# Mutating a helical minibinder against an Enterococcus Knr4/Smi1-like protein

The starting design is a 94-residue helical minibinder that lays its first two helices across a Knr4/Smi1-like domain-containing protein from Enterococcus.

Target sequence, possibly one domain of the protein: MSSKIIWNFSKGTLTGQEISYAENTLGIKYPQDYIEVVSKYNGGFPEPDTFVINSREEMINNLINLKADINYNIFQIVEAVSDRLVSGIIPFGRDAGGNLICFDYRSSQNPTIVFWDHEIAGGGDLEEAITPICETFTDFLNMLHEASEE

Starting binder: SQEEINRGIHALAKLFVRAVKYAEEHGKVSEEAKASIQEYADLLLELLDSVLTAEQIRLIREMIDLIKSNKFLKKVIPEKKIKELEEALKKYEQ

Modelled complex:
């Protein structure tokens, strides 16, 4: 657990059954470093929340909550974008603009972290919508910093 | 706790401003972004169930006023929710 991140608006803890339900429904196994965080801070909004991709600042709102009975859950989000999401790309975070931060399982059961651009995907360029961010969920959290003063 | 409430208020203020900036840059609010903005409004209403200081009330007033005046936010947040937020805040402003 990163001690430098404060999680706002957590929707509570997750049980192993709730995690397994999401895994089975999505057809994947979540990495353990993600499970350790999301099980304590389900749906949480990190502070700081800014990262850099291709020399451009991007921001994460929150971890997508995994409980089916809470609004704005992973199942609703995946259903909403499934026609524009390449197989093997599983969202775990969202931003204010409709972009997603995702696990990329296409090359390994140990996923890397990628950015999904909703405008590019909406234009039909599904592969081009995906941009690498980093290797692990922990690496992603360690990238988070305060936004530039502008 | 008051620390958690204060952080939540400031986080929401940042999230609303960020959502407006993103919408202005793109000229619209995407369907995916609607859900985020609606969640911010839900979270703001939840904070209004807390015991709030005068400064916290003032910051929340600024956020509700932004919601009511901004063309992107007021289109996305249901009028019923805006009324709920206003009514909840007015209890503190009396």
């Amino acid at each position: 657990m990163s001690s430098k991140i404060i999680w706002n608006f957590s929707k509570g803890t997750l049980t192993g059954q709730e995690i397994s339900y999401a895994e089975n429904t999505l057809g994947i196994k979540y990495p353990q470093d993600y499970i350790e965080v999301v099980s304590k801070y389900n749906g949480g909004f990190p502070e700081p929340d800014t990262f850099v991709i291709n020399s451009r600042e991007e921001m994460i709102n929150n971890l997508i909550n995994l409980k089916a009975d809470i609004n704005y859950n992973i199942f609703q989000i995946v259903e909403a974008v499934s026609d524009r999401l390449v197989s093997g790309i599983i969202p775990f975070g969202r931003d204010a603009g409709g972009n997603l931060i995702c696990f990329d399982y296409r090359s390994s059961q140990n996923p890397t972290i990628v950015f999904w651009d909703h405008e590019i995907a909406g234009g039909g360029d599904l592969e081009e919508a995906i941009t690498p961010i980093c290797e692990t969920f922990t690496d992603f959290l360690n990238m988070l910093h305060e936004a530039s003063e502008e | 706790s008051q620390e958690e409430i204060n952080r939540g208020i400031h986080a929401l203020a940042k999230l609303f401003v960020r959502a407006v900036k993103y919408a202005e840059e793109h000229g619209k609010v995407s369907e995916e972004a609607k859900a985020s903005i609606q969640e911010y409004a839900d979270l703001l209403l939840e904070l209004l169930d807390s015991v709030l200081t005068a400064e916290q009330i003032r910051l929340i007033r600024e956020m509700i006023d932004l919601i009511k005046s901004n063309k992107f936010l007021k289109k996305v947040i249901p009028e019923k929710k805006i009324k709920e937020l206003e009514e909840a805040l007015k209890k503190y402003e009396q």

The binder's Leu12, Leu15, Leu43 and Leu47 cover a patch formed by the target's Phe9 and Phe45. Around it, binder Lys14 and Arg18 pair with target Asp49, Glu32 with target Arg84, and Glu39 with target Lys11 and Arg94. Helix 2 also runs past the target's Tyr72.

All structures and outcomes here come from computation, and none from experiment. Each step puts several binder mutations into the parent sequence, meaning the best design so far, so individual effects can only be inferred.

## Step 1: Ala11 to Asn, Arg18 to Val, Leu43 to Ala, Leu47 to Met

This variant is predicted to lose a great deal of affinity. No reliable bound arrangement emerges, so its contacts are unknown. Valine cannot replace Arg18's salt bridge to target Asp49, and alanine offers much less than Leu43 to the target's phenylalanines. Either could contribute.

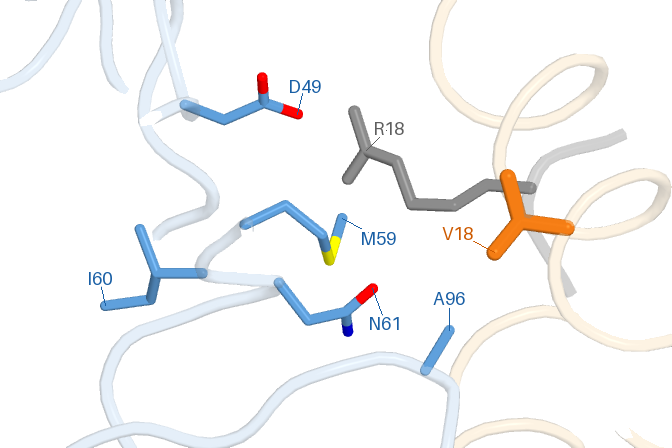
Arg18 to Val near target Asp49, Met59 and Asn61, with the old side chain gray, the new one orange and target residues blue. Each close-up shows one of several predicted models, with close polar atoms joined by dashes; the text follows the consensus of the predictions, so the two can differ.

## Step 2: Ala11 to Leu, Ala35 to Gln, Lys83 to Glu

Predicted binding improves over the parent sequence. Ala11 only grazes target Asn8 and Phe9, whereas leucine packs against both and reaches Phe45. Gln35 rests on target Tyr72 as alanine did, position 83 stays off the interface, and binder Arg7 gains a hydrogen bond to target Asn8. Fuller coverage of the aromatic patch is the likeliest explanation. This variant becomes the parent sequence.

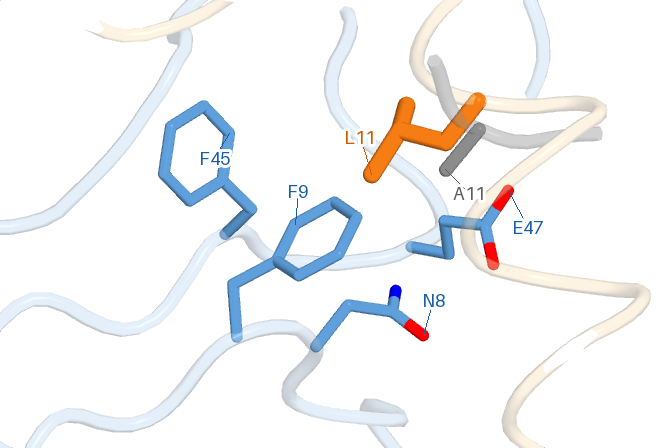
Ala11 to Leu beside target Asn8, Phe9, Phe45 and Glu47.

## Step 3: Arg7 to Lys, Tyr22 to Ile, Gln38 to Asn

Next to the parent sequence, this variant is expected to bind far worse. Lys7 gives up arginine's packing on target Ile6 and its hydrogen bond to Asn8. Ile22 still meets target Gly97 but has no hydroxyl for the bond Tyr22 makes to His118 in the parent. Asn38 hardly reaches target Tyr72. All three side chains are shorter, which probably loosens the edges of the interface.

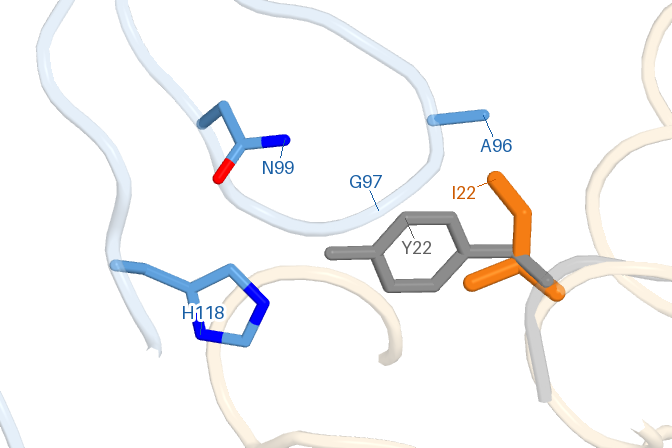
Tyr22 to Ile near target Ala96, Gly97, Asn99 and His118.

## Step 4: Lys28 to Tyr, Glu39 to His, Lys80 to Glu

The computed result is essentially unaltered binding. Lys28 has no lasting contact in the parent, while Tyr28 hydrogen-bonds to target Glu119. His39 loses the salt bridges to target Lys11 and Arg94, but keeps the packing on Phe45 and Tyr72 and adds a backbone hydrogen bond with Tyr72. Binder Glu46 takes over Lys11, and position 80 makes no contact. Gains and losses seem to cancel, and the parent sequence stays.

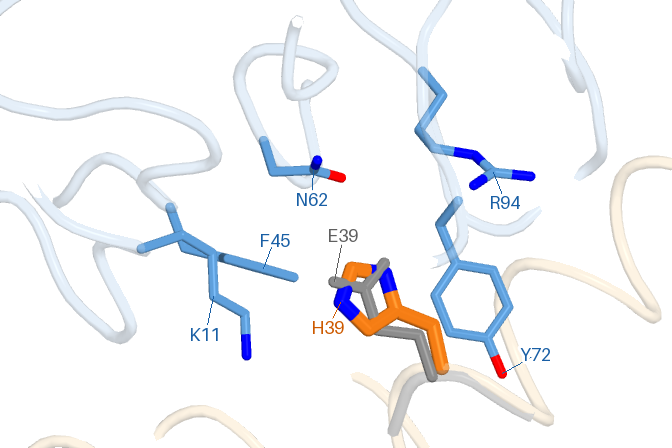
Glu39 to His among target Lys11, Phe45, Tyr72 and Arg94.

## Step 5: Leu12 to Phe, Lys14 to Ser, Glu32 to Asp

This variant loses much of its predicted affinity, and the modelling finds no dependable complex. Phe12 may crowd target Phe9, Ser14 lacks the charge that pairs with target Asp49, and Asp32 may fall short of target Arg84. These remain guesses from the parent's contacts.

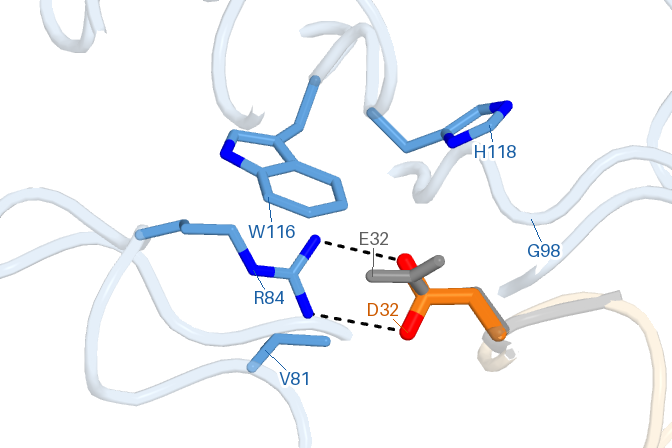
Glu32 to Asp near target Val81, Arg84 and Gly98.

## Step 6: Arg18 to Lys, Glu32 to Trp, Glu39 to Arg, Leu47 to Ile

Modelled binding deteriorates sharply versus the parent sequence. Lys18 keeps the salt bridge to target Asp49 but drops the parent's bridge to Glu150. Trp32 adds packing on target Ile77 and Ala80 at the price of the Arg84 pairing. Arg39 puts positive charge beside target Lys11, and Ile47 only brushes target Phe9. The added hydrophobic surface apparently cannot make up for the disrupted charge pairs.

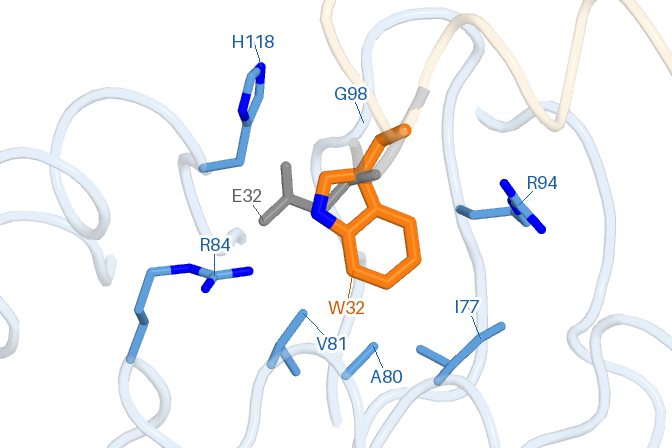
Glu32 to Trp among target Ile77, Ala80, Val81 and Arg84.

## Step 7: Leu12 to Asn, Ala19 to Phe, Glu39 to Tyr

Compared with the parent sequence, this variant is predicted to bind much worse. Polar Asn12 largely lets go of target Phe9, and Phe19 touches target Ala96 no more than alanine does. Tyr39 packs on target Lys11, Phe45 and Tyr72 but forms no salt bridges. Binder Ser36 also loses its hydrogen bond to the target's Asp95 backbone. Uncovering Phe9 plausibly accounts for part of the loss.

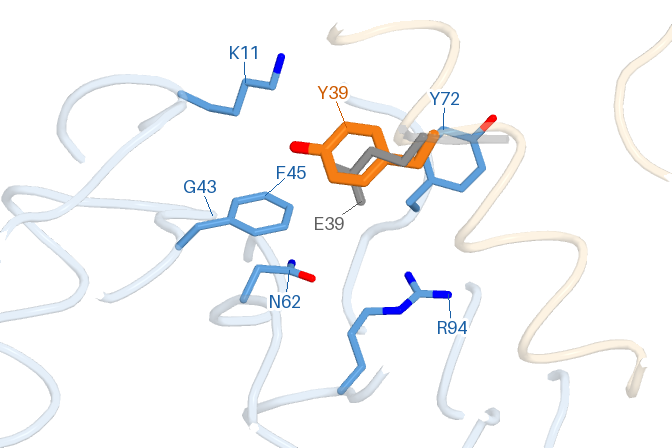
Glu39 to Tyr among target Lys11, Phe45, Tyr72 and Arg94.

## Step 8: Tyr22 to Lys, Ala33 to Leu, Asp42 to Glu, Leu47 to Phe

The calculation gives weaker binding. Lys22 loses the hydrogen bond to target His118 and scarcely meets Gly97, while Leu33 packs on target Ala96 instead of Gly97. Glycine permits a close approach, which leucine's bulk may spoil. Glu42 keeps aspartate's charge but misses its hydrogen bond to target Tyr72, suggesting that length matters. Phe47 still covers target Phe9.

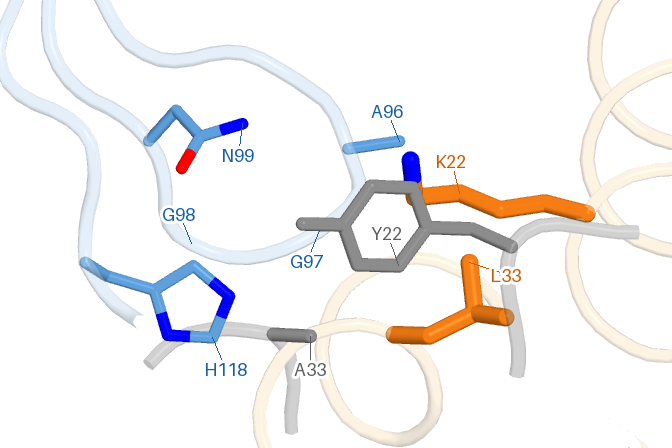
Ala33 to Leu and Tyr22 to Lys around target Ala96, Gly97 and His118.

## Step 9: Leu11 to Phe, Ala19 to Thr, Gln35 to Glu

This variant is expected to lose affinity heavily. Phe11 contacts target Asn8, Phe45 and Glu47 but leaves Phe9. Thr19 and Glu35 have much the same contacts as their predecessors. Further along, binder Ser36 loses its bond to target Asp95 and Glu39 comes off target Phe45. The rigid ring may shift how the binder sits, though these changes only partly explain so large a drop.

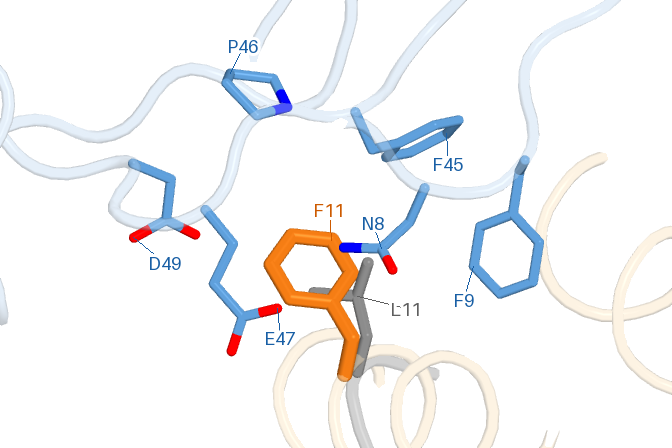
Leu11 to Phe beside target Asn8, Phe9, Phe45 and Glu47.

## Step 10: Leu12 to Phe, Glu32 to Gln, Asp42 to Ser

Predicted binding falls far below that of the parent sequence. Phe12 still packs on target Phe9, but binder Leu43 no longer does. Gln32 retains the packing on target Val81 and Gly98, yet has no charge to pair with Arg84. Ser42 loses the hydrogen bond to target Tyr72. Both lost polar links may matter, as may crowding at Phe9.

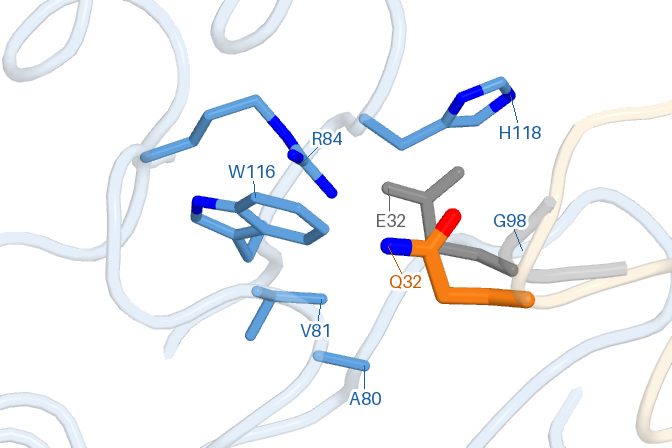
Glu32 to Gln near target Val81, Arg84 and Gly98.

## Step 11: Leu11 to Val, Leu12 to Pro, Arg18 to His, Glu39 to Asp

Against the parent sequence, this variant is modelled to bind far worse, with no trustworthy placement on the target. Proline lacks the backbone NH a helix needs, so Pro12 could distort helix 1 right at target Phe9. The other mutations all shorten side chains that contact the target.

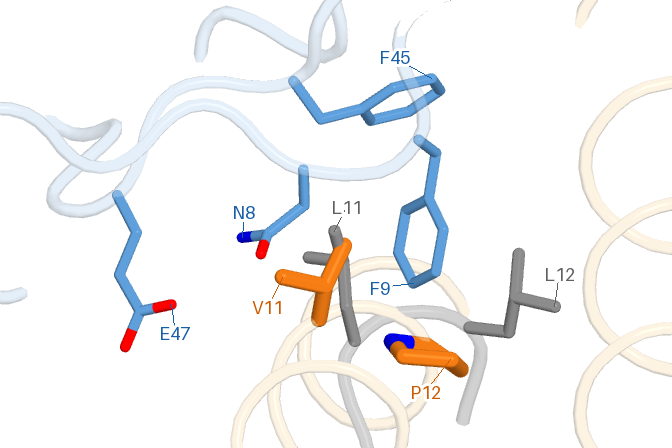
Leu11 to Val and Leu12 to Pro near target Asn8, Phe9 and Phe45.

## Step 12: Ala19 to Val, Ser36 to Glu, Asp42 to Ile

Much weaker binding is computed here. Ser36 hydrogen-bonds to target Arg94 and the Asp95 backbone. Glu36 makes neither bond and brings its negative charge close to Asp95, a probable source of repulsion. Ile42 cannot replace the hydrogen bond to target Tyr72, and Val19 remains only lightly in touch with target Ala96.

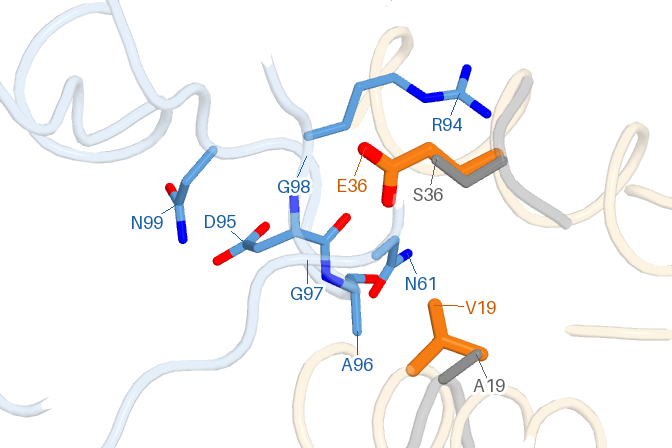
Ser36 to Glu and Ala19 to Val near target Arg94, Asp95 and Ala96.

## Step 13: Lys14 to Glu, Gln38 to Lys, Leu47 to Asp

This variant suffers a large loss of predicted affinity. Glu14 turns a salt bridge with target Asp49 into a meeting of like charges. Asp47 replaces leucine's packing on target Phe9 with a carboxylate that hardly touches the ring. Lys38 still lies against target Tyr72, so the two acids are the likelier causes.

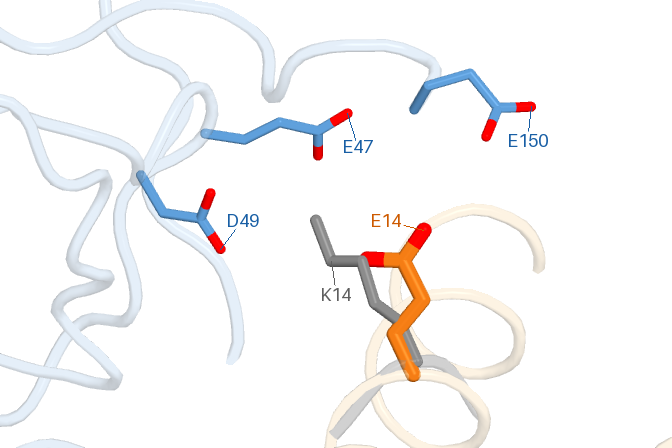
Lys14 to Glu near target Glu47, Asp49 and Glu150.

## Step 14: Glu39 to His, Arg58 to Glu, Lys81 to Met

Computed binding improves over the parent sequence. As in step 4, His39 trades its salt bridges for a backbone hydrogen bond with target Tyr72, keeps the aromatic packing, and leaves target Lys11 to binder Glu46. Target His118 now bonds to binder Ser30 instead of Tyr22. Positions 58 and 81, in helices 3 and 5, have no lasting target contact.

His39 also appears in a neutral step, so it cannot simply take the credit, and the contacts do not settle the difference. This variant becomes the parent sequence.

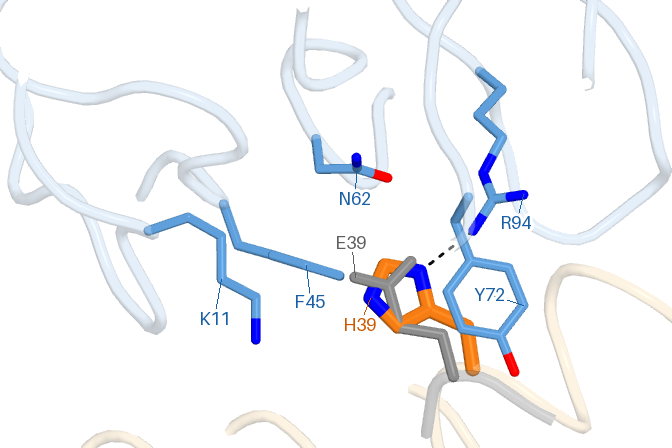
Glu39 to His with target Lys11, Phe45, Asn62, Tyr72 and Arg94.

## Step 15: Tyr22 to Leu, Glu32 to His, Ser36 to Gly, Leu47 to Met

Next to the new parent sequence, this variant is predicted to bind worse. Leu22 leaves target Gly97. His32 hydrogen-bonds to target Arg84 and His118 but gives up the salt bridge. Gly36 loses the bond to target Asp95 and may make helix 2 more flexible, while Met47 preserves the packing on target Phe9. His32's new bonds may cushion the other losses.

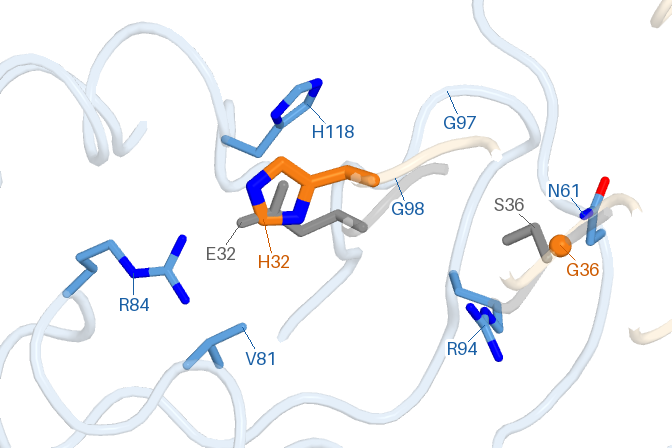
Glu32 to His and Ser36 to Gly near target Arg84, Arg94 and His118.

## Step 16: Lys14 to Asn, Arg18 to His, His39 to Tyr

The calculation points to far weaker binding. Asn14 loses touch with target Glu150, and His18 keeps the packing on target Met59 but neither salt bridge, to Asp49 or Glu150. Tyr39 adds packing on target Lys11 but lacks histidine's backbone bond with Tyr72. Removing positive charge opposite the acidic patch is probably a major cost.

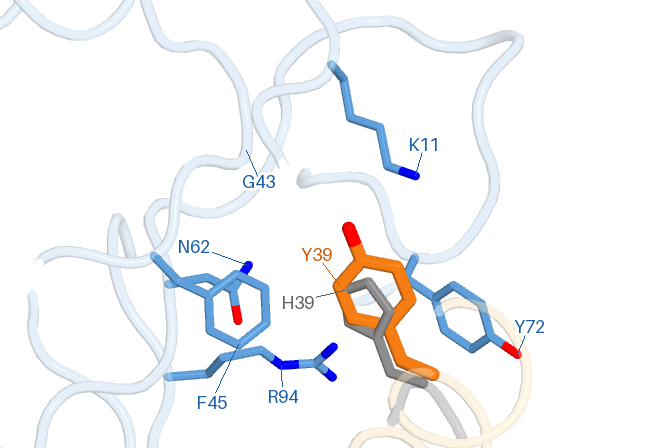
His39 to Tyr among target Lys11, Phe45, Tyr72 and Arg94.

## Step 17: Lys28 to Tyr, Gln38 to Leu, Tyr40 to Leu, Tyr92 to Phe

This variant gains predicted affinity. Tyr28 again hydrogen-bonds to target Glu119. Gln38 only skims target Tyr72 in this parent, whereas Leu38 packs on the ring and makes a backbone hydrogen bond with that residue. Leu40 gives up tyrosine's bond to target Asn61, and position 92 stays off the interface. Binder Ala33 gains a backbone-to-backbone bond with target Gly97, so a smaller residue at 40 may let helix 2 settle closer. These mutations are carried forward.

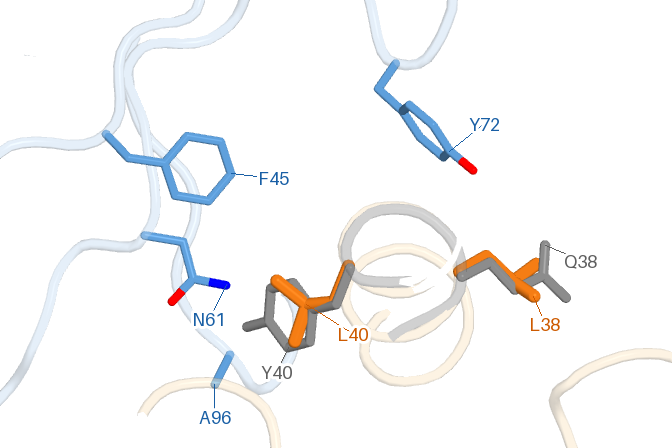
Tyr40 to Leu and Gln38 to Leu near target Phe45, Asn61 and Tyr72.

## What this target wants from a binder

The best design combines steps 2, 14 and 17. It is predicted to bind far better than the start, with a confidently modelled interface.

Final binder: SQEEINRGIHLLAKLFVRAVKYAEEHGYVSEEAKQSILHLADLLLELLDSVLTAEQIELIREMIDLIKSNKFLKKVIPEKMIEELEEALKKFEQ

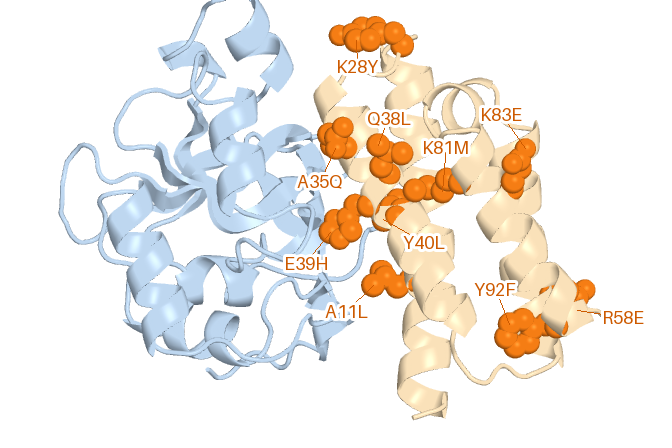
The whole final complex, with the target pale blue, the binder pale orange and side chains that differ from the start as orange spheres.

The predictions favor leucines at binder positions 11, 12, 15, 43 and 47, covering the target's Phe9 and Phe45. They favor long basic side chains at 14 and 18, facing target Asp49 and Glu150, and acids at 32 and 46, facing target Arg84 and Lys11.

Around target Tyr72, the preferred set is Leu38, His39 and the short hydrogen-bonding Asp42. Small Ala33 and Ser36 fit against the target's Asp95 to Gly97 stretch, with Tyr22 alongside, while Tyr28 and Ser30 reach target Glu119 and His118.

Because mutations come in groups, each preference is an inference. Still, the predictions argue against polar residues, proline or extra bulk at binder position 12, an aromatic ring at 11, acids at 14, 36 or 47, arginine at 39, and giving up the charge pairs at 18 and 32.